Side-chain changes in a nanobody against an Hpt domain protein

The target, an Hpt domain-containing protein from Poseidonocella sedimentorum, had the sequence: MGKVSELRRTECAGLEAAPLEILTRVLDPYQAEEVLCNALEELAVRLGHLERICAARDEAGIRMAASGVSKVAGRLGMIRLVQVAGDLQQSLSNDDQVARAAIEARLMRLGEASLMAFWERQEYGC

The starting binder, a nanobody numbered sequentially along its chain, had the sequence: DVQLVESGGGLVQAGGSLGLSCAASGTIASFNAMGWYRQAPGKQREMVATSMSSNSEYYADSAKGRFTISRDNAKNTVYLQMNSLKPEDTAVYYCNYRQFGGGGRPLSYWGQGTQVTVSS

Predicted complex (target, then binder):
Amino acid sequence: MGKVSELRRTECAGLEAAPLEILTRVLDPYQAEEVLCNALEELAVRLGHLERICAARDEAGIRMAASGVSKVAGRLGMIRLVQVAGDLQQSLSNDDQVARAAIEARLMRLGEASLMAFWERQEYGC
Amino acid sequence: DVQLVESGGGLVQAGGSLGLSCAASGTIASFNAMGWYRQAPGKQREMVATSMSSNSEYYADSAKGRFTISRDNAKNTVYLQMNSLKPEDTAVYYCNYRQFGGGGRPLSYWGQGTQVTVSS
Repeated sequence: MGKVSELRRTECAGLEAAPLEILTRVLDPYQAEEVLCNALEELAVRLGHLERICAARDEAGIRMAASGVSKVAGRLGMIRLVQVAGDLQQSLSNDDQVARAAIEARLMRLGEASLMAFWERQEYGC
Repeated sequence: DVQLVESGGGLVQAGGSLGLSCAASGTIASFNAMGWYRQAPGKQREMVATSMSSNSEYYADSAKGRFTISRDNAKNTVYLQMNSLKPEDTAVYYCNYRQFGGGGRPLSYWGQGTQVTVSS
């Protein structure tokens, strides 16, 4: 068992083969790959936006940005990322800035780890 | 198109330290990852440490506590400080740059590699 396997298990939440398998049942393999790559790039863009909005402490913006991440993650079958995005949205009902900041950080790390896992799959023949 | 310039590496005794650096130039995407992989003879290439453009850092278990990755976004340069080196760290170390290209295509660029040799 290589260290690549351990890295993927540490922070790789929900980026499984299932979303690609589902797409290939509806689309040819090249179309399925394109749809997946576009959605992953969209996720990267939305995570960058969320980071900026969180730094600005814009609560309405955070809710909208977290919702956007959740929708993309849902299309990709990233169940844990959807859950953490939901936790962030729920935390906005609480007046606990420390807890909110922790959830924001977790969302960013989980999202980034998922994108890294996808890149690693491309290098190791996944 | 991205070009990588690596420097550092060499021969060191066990317990010693080495620093590596890698500068990226060309068309640099705002979301990217830069880091270090290594490959010892007869083994698969493995991730050692990765720094995201957001400055998040990720380490393989074998590197935690001994290696530190850092990044200068203004220079698009990543650094790997390797301390408490062991003979098991002997490998060719490769700089890696990853981004999304047009249409979401994953793009990966590799340095030429630099030998790190740790004598017992």

The site lay on the target's helices, where a hydrophobic patch (Leu40, Ala44, Leu115, Met116 and Trp119) was bordered by the acidic Glu41, Glu112, Glu120 and Glu123. The binder's CDR1 rested on the patch, CDR2 hydrogen bonded to Glu112, and CDR3 met both the patch and the other glutamates. All structures and outcomes here were computed from models of the interface, not measured.

1. The first mutant was S54Y+R98I+G104V+P106Y. In CDR2, Ser54 had hydrogen bonded to target Glu112. In CDR3, Arg98 had engaged target Trp119 and formed salt bridges with Glu120 and Glu123, the Gly104 backbone had bonded to target Glu41, and Pro106 had grazed target Cys37, Phe118 and Trp119. Introduced into the binder, these changes compromised predicted affinity relative to the start. The mutant could not be placed reliably on the target, and no single change could be blamed.

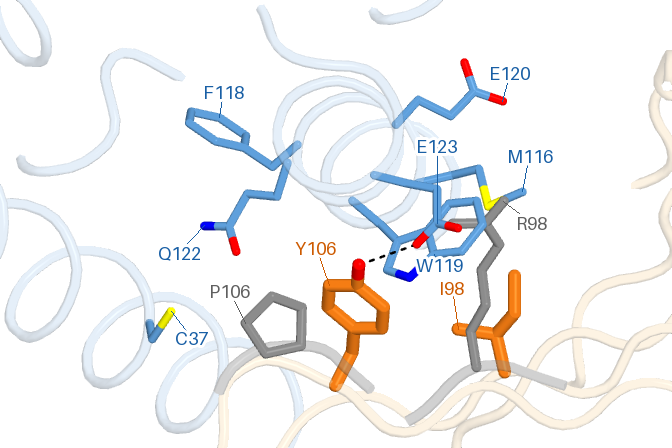
P106Y and R98I near target Cys37, Trp119 and Glu120, with old side chains gray, new ones orange and target residues blue. Dashes in these pictures mark polar contacts in a single prediction; some don't hold up in repeat predictions, and the text doesn't count them.

2. S54Y+G104E altered the same serine and glycine, the partners of target Glu112 and Glu41. The mutant was predicted to bind more tightly than the start and became the best design so far. In a shifted pose, Tyr54 hydrogen bonded to target Glu51, packed against Glu51, Met108 and Glu112, and bonded to Glu112 through its backbone. Glu104 only brushed the target, while binder Phe31 moved from target Trp119 toward Leu47 and Met108. The reach of the tyrosine ring and hydroxyl plausibly helped, although neither change was tested alone.

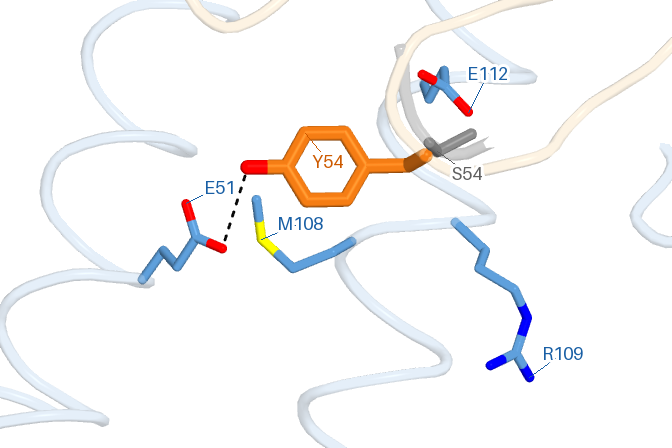
S54Y among target Glu51, Met108, Arg109 and Glu112, with the old binder laid onto the new pose.

3. G103R replaced a CDR3 glycine whose backbone had bonded to target Glu41. For predicted binding, the change was detrimental, and no dependable pose emerged. Arginine might seem suited to an acidic surface, but this position may have needed the small size or backbone freedom of glycine.

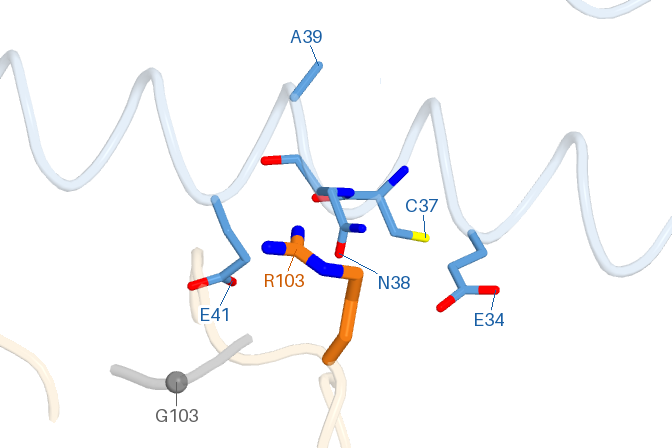
G103R near target Glu34, Asn38 and Glu41, with the mutant laid onto the earlier pose.

4. In S56L+R98W, CDR2 lost the Ser56 hydroxyl that had bonded to target Glu112. Arg98 had by now been packing on target Met116 and Trp119 without its salt bridges. Together the changes gave a severely compromised predicted affinity. The model found no convincing arrangement, perhaps because leucine could not bond to the glutamate or because tryptophan crowded the patch.

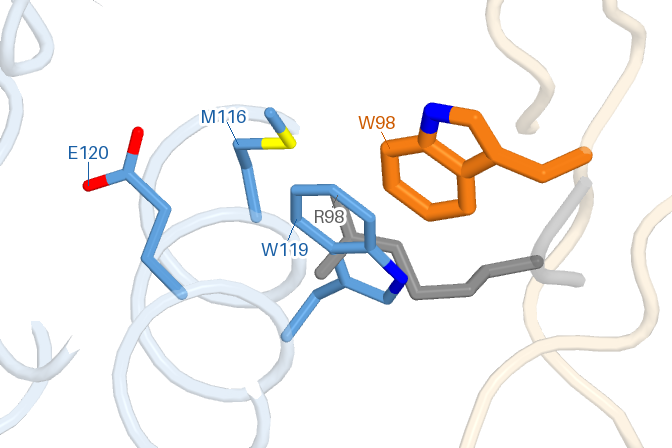
R98W beside target Met116, Trp119 and Glu120.

5. Y59W+R98F+G101I+R105N changed Tyr59 of CDR2, which had no steady contact, and the packing residue Arg98. In CDR3 it also replaced Gly101, backbone-bonded to target Glu41, and Arg105, which had skimmed target Glu34, Cys37 and Glu41. Against the best design so far, the mutant was predicted to bind much more weakly. Its position was uncertain, leaving the cause unresolved.

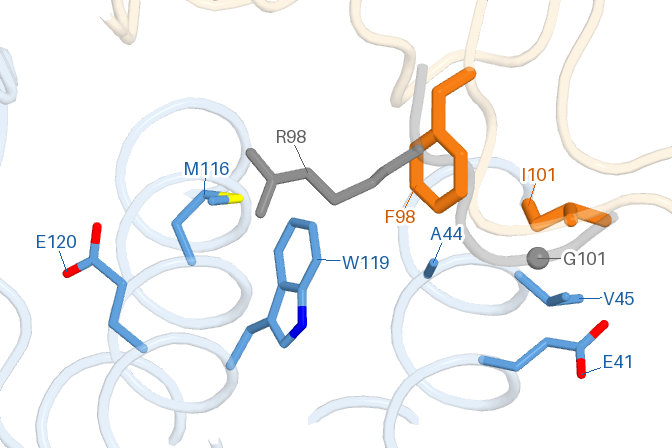
G101I and R98F near target Glu41, Ala44, Met116 and Trp119.

6. S53E+Y59H+P106L+S108N came next. Ser53 of CDR2 had bonded to target Glu112 through both backbone and side chain, and Pro106 had packed on target Cys37, Glu41 and Trp119. Binder Tyr59 and Ser108 had made no lasting contact. The set was strongly detrimental to modelled binding and gave no trustworthy complex. Repulsion between the new glutamate and target Glu112 was one possible cause, and loss of the rigid proline another.

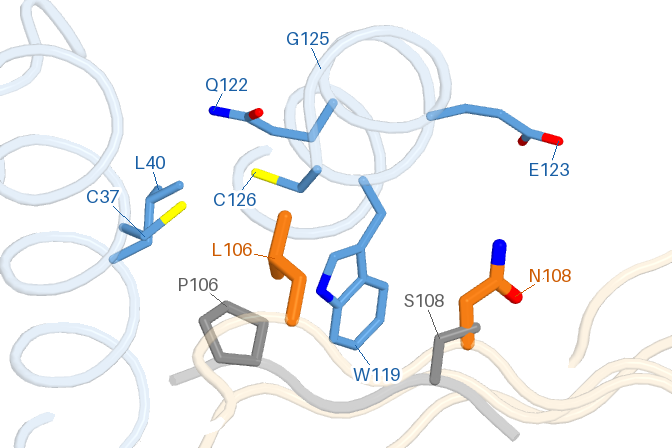
P106L and S108N near target Cys37, Trp119 and Glu123.

7. R98H+G103T changed the arginine on target Met116 and Trp119 and the glycine bonded to target Glu41. The pair gave a lower predicted affinity. The pose shifted, His98 packed only on Trp119, and Thr103 made no steady contact. Neighboring Gly102 also lost its backbone bond to Glu41, suggesting again that a side chain at 103 disturbed the loop, though the histidine may have contributed.

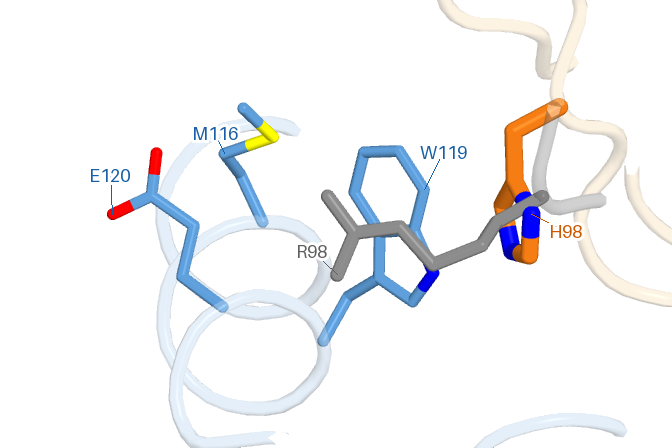
R98H beside target Met116, Trp119 and Glu120.

8. S53G removed the side chain of the serine bonded to target Glu112. Compared with the best design so far, the mutant was expected to bind far more weakly. It had no well-defined pose. The extra flexibility of glycine, perhaps together with the missing hydroxyl, may have unsettled CDR2.

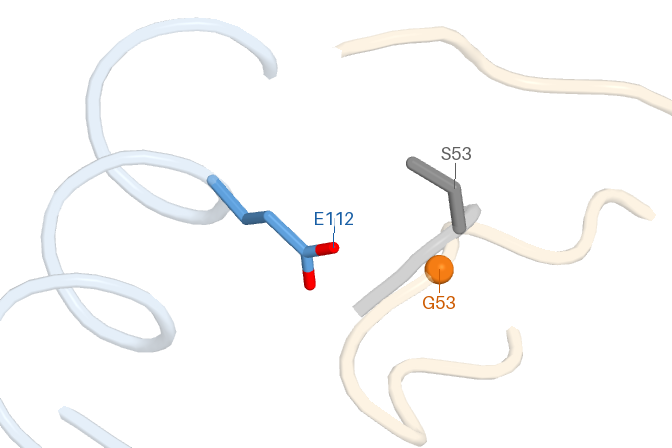
S53G beside target Glu112.

9. I28L+Y54G+E57P+S108D removed the Tyr54 ring from target Glu51, Met108 and Glu112. Binder Ile28 (CDR1), Glu57 (CDR2) and Ser108 (CDR3) had lacked stable contacts. For predicted binding, the combination was highly detrimental, and the binder could not be positioned with confidence. Lost tyrosine packing was a likely factor, but proline could also have distorted CDR2.

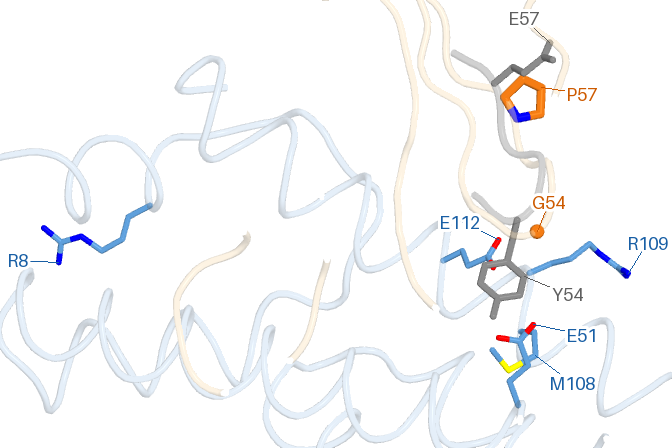
Y54G and E57P near target Arg8, Glu51, Met108 and Glu112.

10. Y54G+N55G removed the same tyrosine along with Asn55, which had only grazed target Glu112. Introduced together, the changes greatly reduced predicted affinity. No reliable complex was obtained. Adjacent glycines probably loosened the loop as well as giving up the ring's packing.

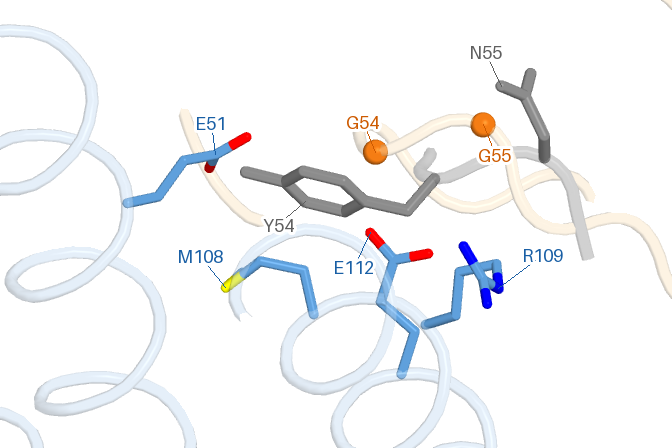
Y54G and N55G near target Glu51, Met108, Arg109 and Glu112.

11. S108R put a long, positive side chain at a CDR3 position that had no steady contact with the target. The mutant was predicted to bind much more weakly than the best design so far. Its placement was uncertain, and the contacts offered no explanation.

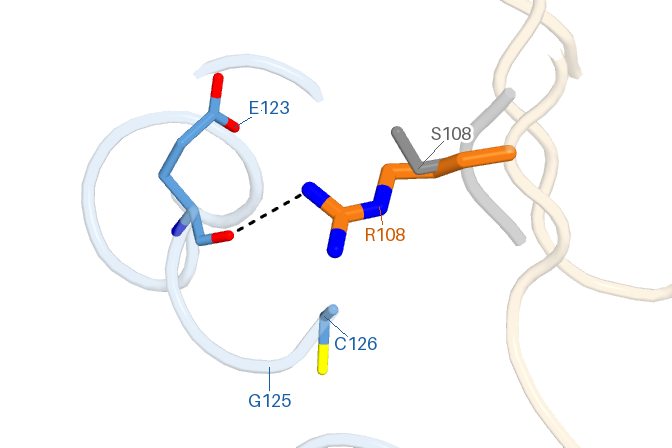
S108R near target Glu123, Gly125 and Cys126.

12. S56I changed only the serine at 56, a hydrogen-bond partner of target Glu112. It was detrimental to computed binding and left the pose undetermined. Like the earlier leucine, isoleucine brought nonpolar bulk to a carboxylate, which suggested that this position needed a small polar group.

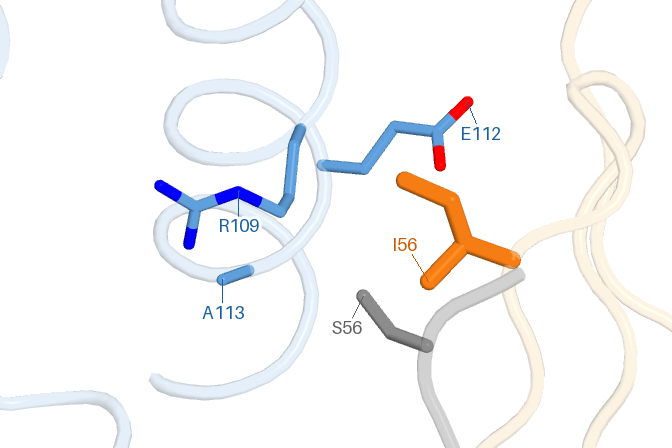
S56I beside target Arg109, Glu112 and Ala113.

13. R98I alone replaced the arginine lying on target Met116 and Trp119. It gave a greatly improved predicted affinity and joined S54Y+G104E in the best design so far. Ile98 packed on Met116 in a shifted pose. Binder Ser56 gained packing on target Glu112, while Ser53 lost its side-chain bond there and Phe31 left target Ala44 and Met108. With the salt bridges already gone, a compact aliphatic group probably suited the hydrophobic patch better than a charged one. The first mutant had also carried R98I, but with other changes and on the starting design, so a combination could evidently hide a useful change.

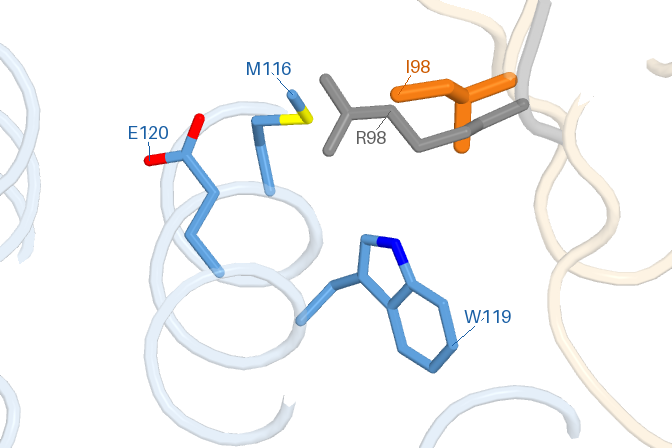
R98I beside target Met116, Trp119 and Glu120.

14. S53H+R105L changed Ser53, still backbone-bonded to target Glu112, and Arg105, which had now formed a salt bridge with target Glu33 and packed on Cys37. Against the best design so far, the mutant was predicted to bind far more weakly. His53 kept the backbone bond and Leu105 the packing, but the salt bridge disappeared. As the pose shifted, binder Asn55 engaged target Arg109 and Glu112, while Ser56 lost its hold on Glu112. Either the lost charge pair or the rearranged CDR2 could have been responsible.

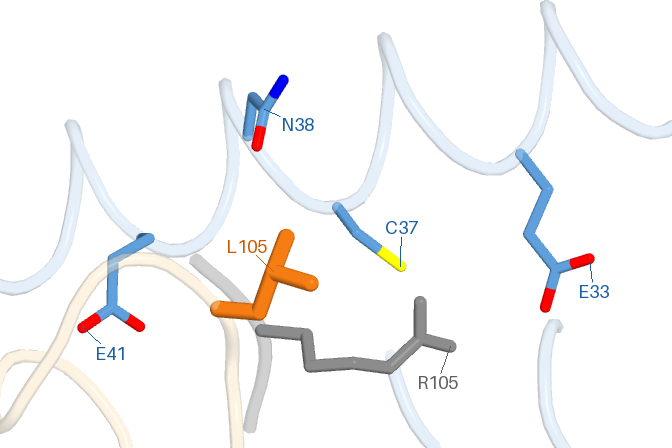
R105L near target Glu33, Cys37, Asn38 and Glu41.

15. F31N+S53D+Y58G+Q99Y touched every CDR. Phe31 had packed on target Leu47, Glu112 and Leu115, Ser53 had bonded to Glu112, Tyr58 had rested on target Arg9, and Gln99 had brushed target Glu41. For modelled binding, the changes were severely detrimental. The binder adopted a different pose, with Asn31 against target Lys71 and Arg75, Gly58 grazing target Val26 and Leu27, and Asp53 and Tyr99 without steady partners. Removing aromatic packing while placing an acid near Glu112 may have made the original site unattractive.

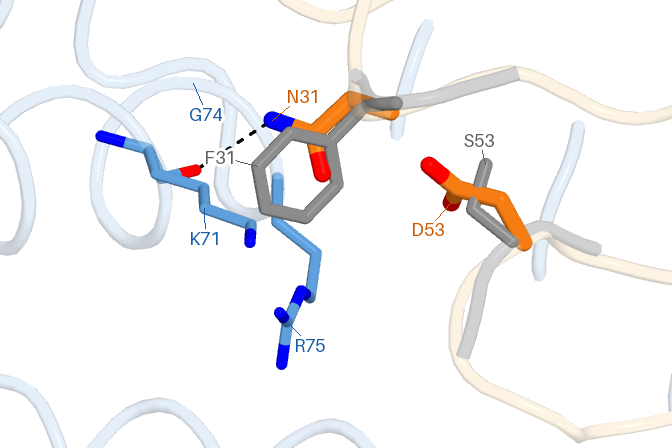
F31N and S53D with target Lys71, Gly74 and Arg75, the old binder laid onto the new pose.

16. Y58Q+Y59Q+G101R+P106V replaced Tyr58, on target Arg9, and the unengaged Tyr59. It also changed Gly101, bonded to target Glu41, and Pro106, packed on target Cys37, Glu41 and Trp119. The resulting predicted affinity was badly compromised, with no credible pose. Altering both glycine and proline may have reshaped CDR3, although neither change was isolated.

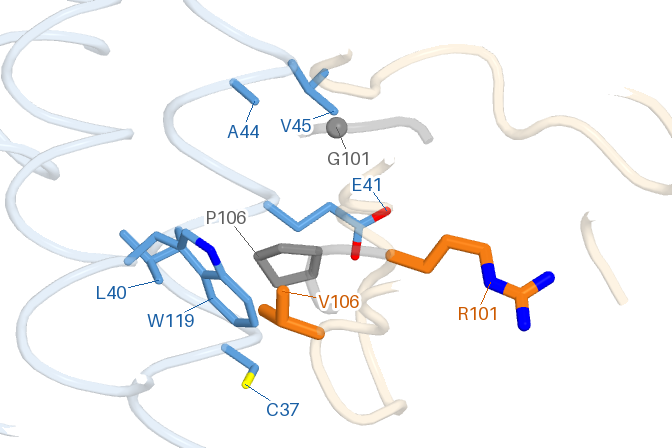
P106V and G101R near target Cys37, Glu41, Ala44 and Trp119.

17. F31I+E57L+Y58F+G102R changed Phe31, on target Leu47, Glu112 and Leu115, and the unengaged Glu57. Tyr58 had lain on target Arg9, and the Gly102 backbone had bonded to target Glu41. The mutant was predicted to bind more tightly than the best design so far and replaced it. Ile31 packed on target Ala44 and Leu47, Phe58 packed on target Ala113, and Leu57 made no steady contact. Arg102 kept the backbone bond, so this position tolerated a large side chain. Binder Ser56 gained a bond to the backbone of target Arg109, while Phe100 left target Leu40. Better nonpolar fit and a less negative binder may both have helped, but the credit could not be divided.

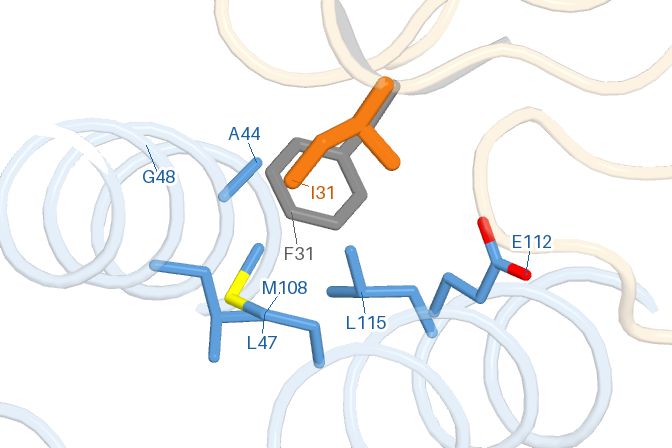
F31I among target Ala44, Leu47, Glu112 and Leu115.

The best design overall carried F31I+S54Y+E57L+Y58F+R98I+G102R+G104E. It had a confidently modelled interface and was predicted to bind far better than the start. Its sequence was: DVQLVESGGGLVQAGGSLGLSCAASGTIASINAMGWYRQAPGKQREMVATSMSYNSLFYADSAKGRFTISRDNAKNTVYLQMNSLKPEDTAVYYCNYIQFGRGERPLSYWGQGTQVTVSS

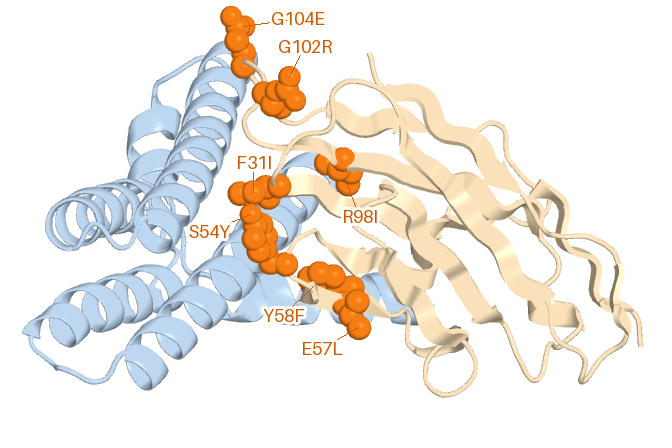
The whole final complex, with the target pale blue, the binder pale orange and side chains that differ from the start as orange spheres.

The predictions favored a binder that covered the target's hydrophobic patch with nonpolar side chains and met the surrounding glutamates largely through its backbone. Binder Ile98 and Phe100 lay on target Met116 and Trp119, supported by Ala33 and Met52 on Met116, while Ile31 covered target Ala44 and Leu47. Isoleucine at 98 was the clearest single gain. At target Glu112, the models favored the backbone of binder residues 53 to 56, with small serines at 53 and 56 and a tyrosine at 54 reaching target Glu51 and Met108. Target Glu41 was held by the backbone of binder residues 101 to 103, with glycine retained at 101 and 103. Nearby, binder Pro106 packed on target Cys37 and Trp119, and Arg105 paired with target Glu33.

The predictions disfavored glycine at binder position 53, isoleucine at 56, and arginine at 103 or 108, each tested alone. Less certainly, since they appeared only in combinations, they argued against acids at 53, loss of the ring at 54, aromatic residues at 98 and replacement of Pro106.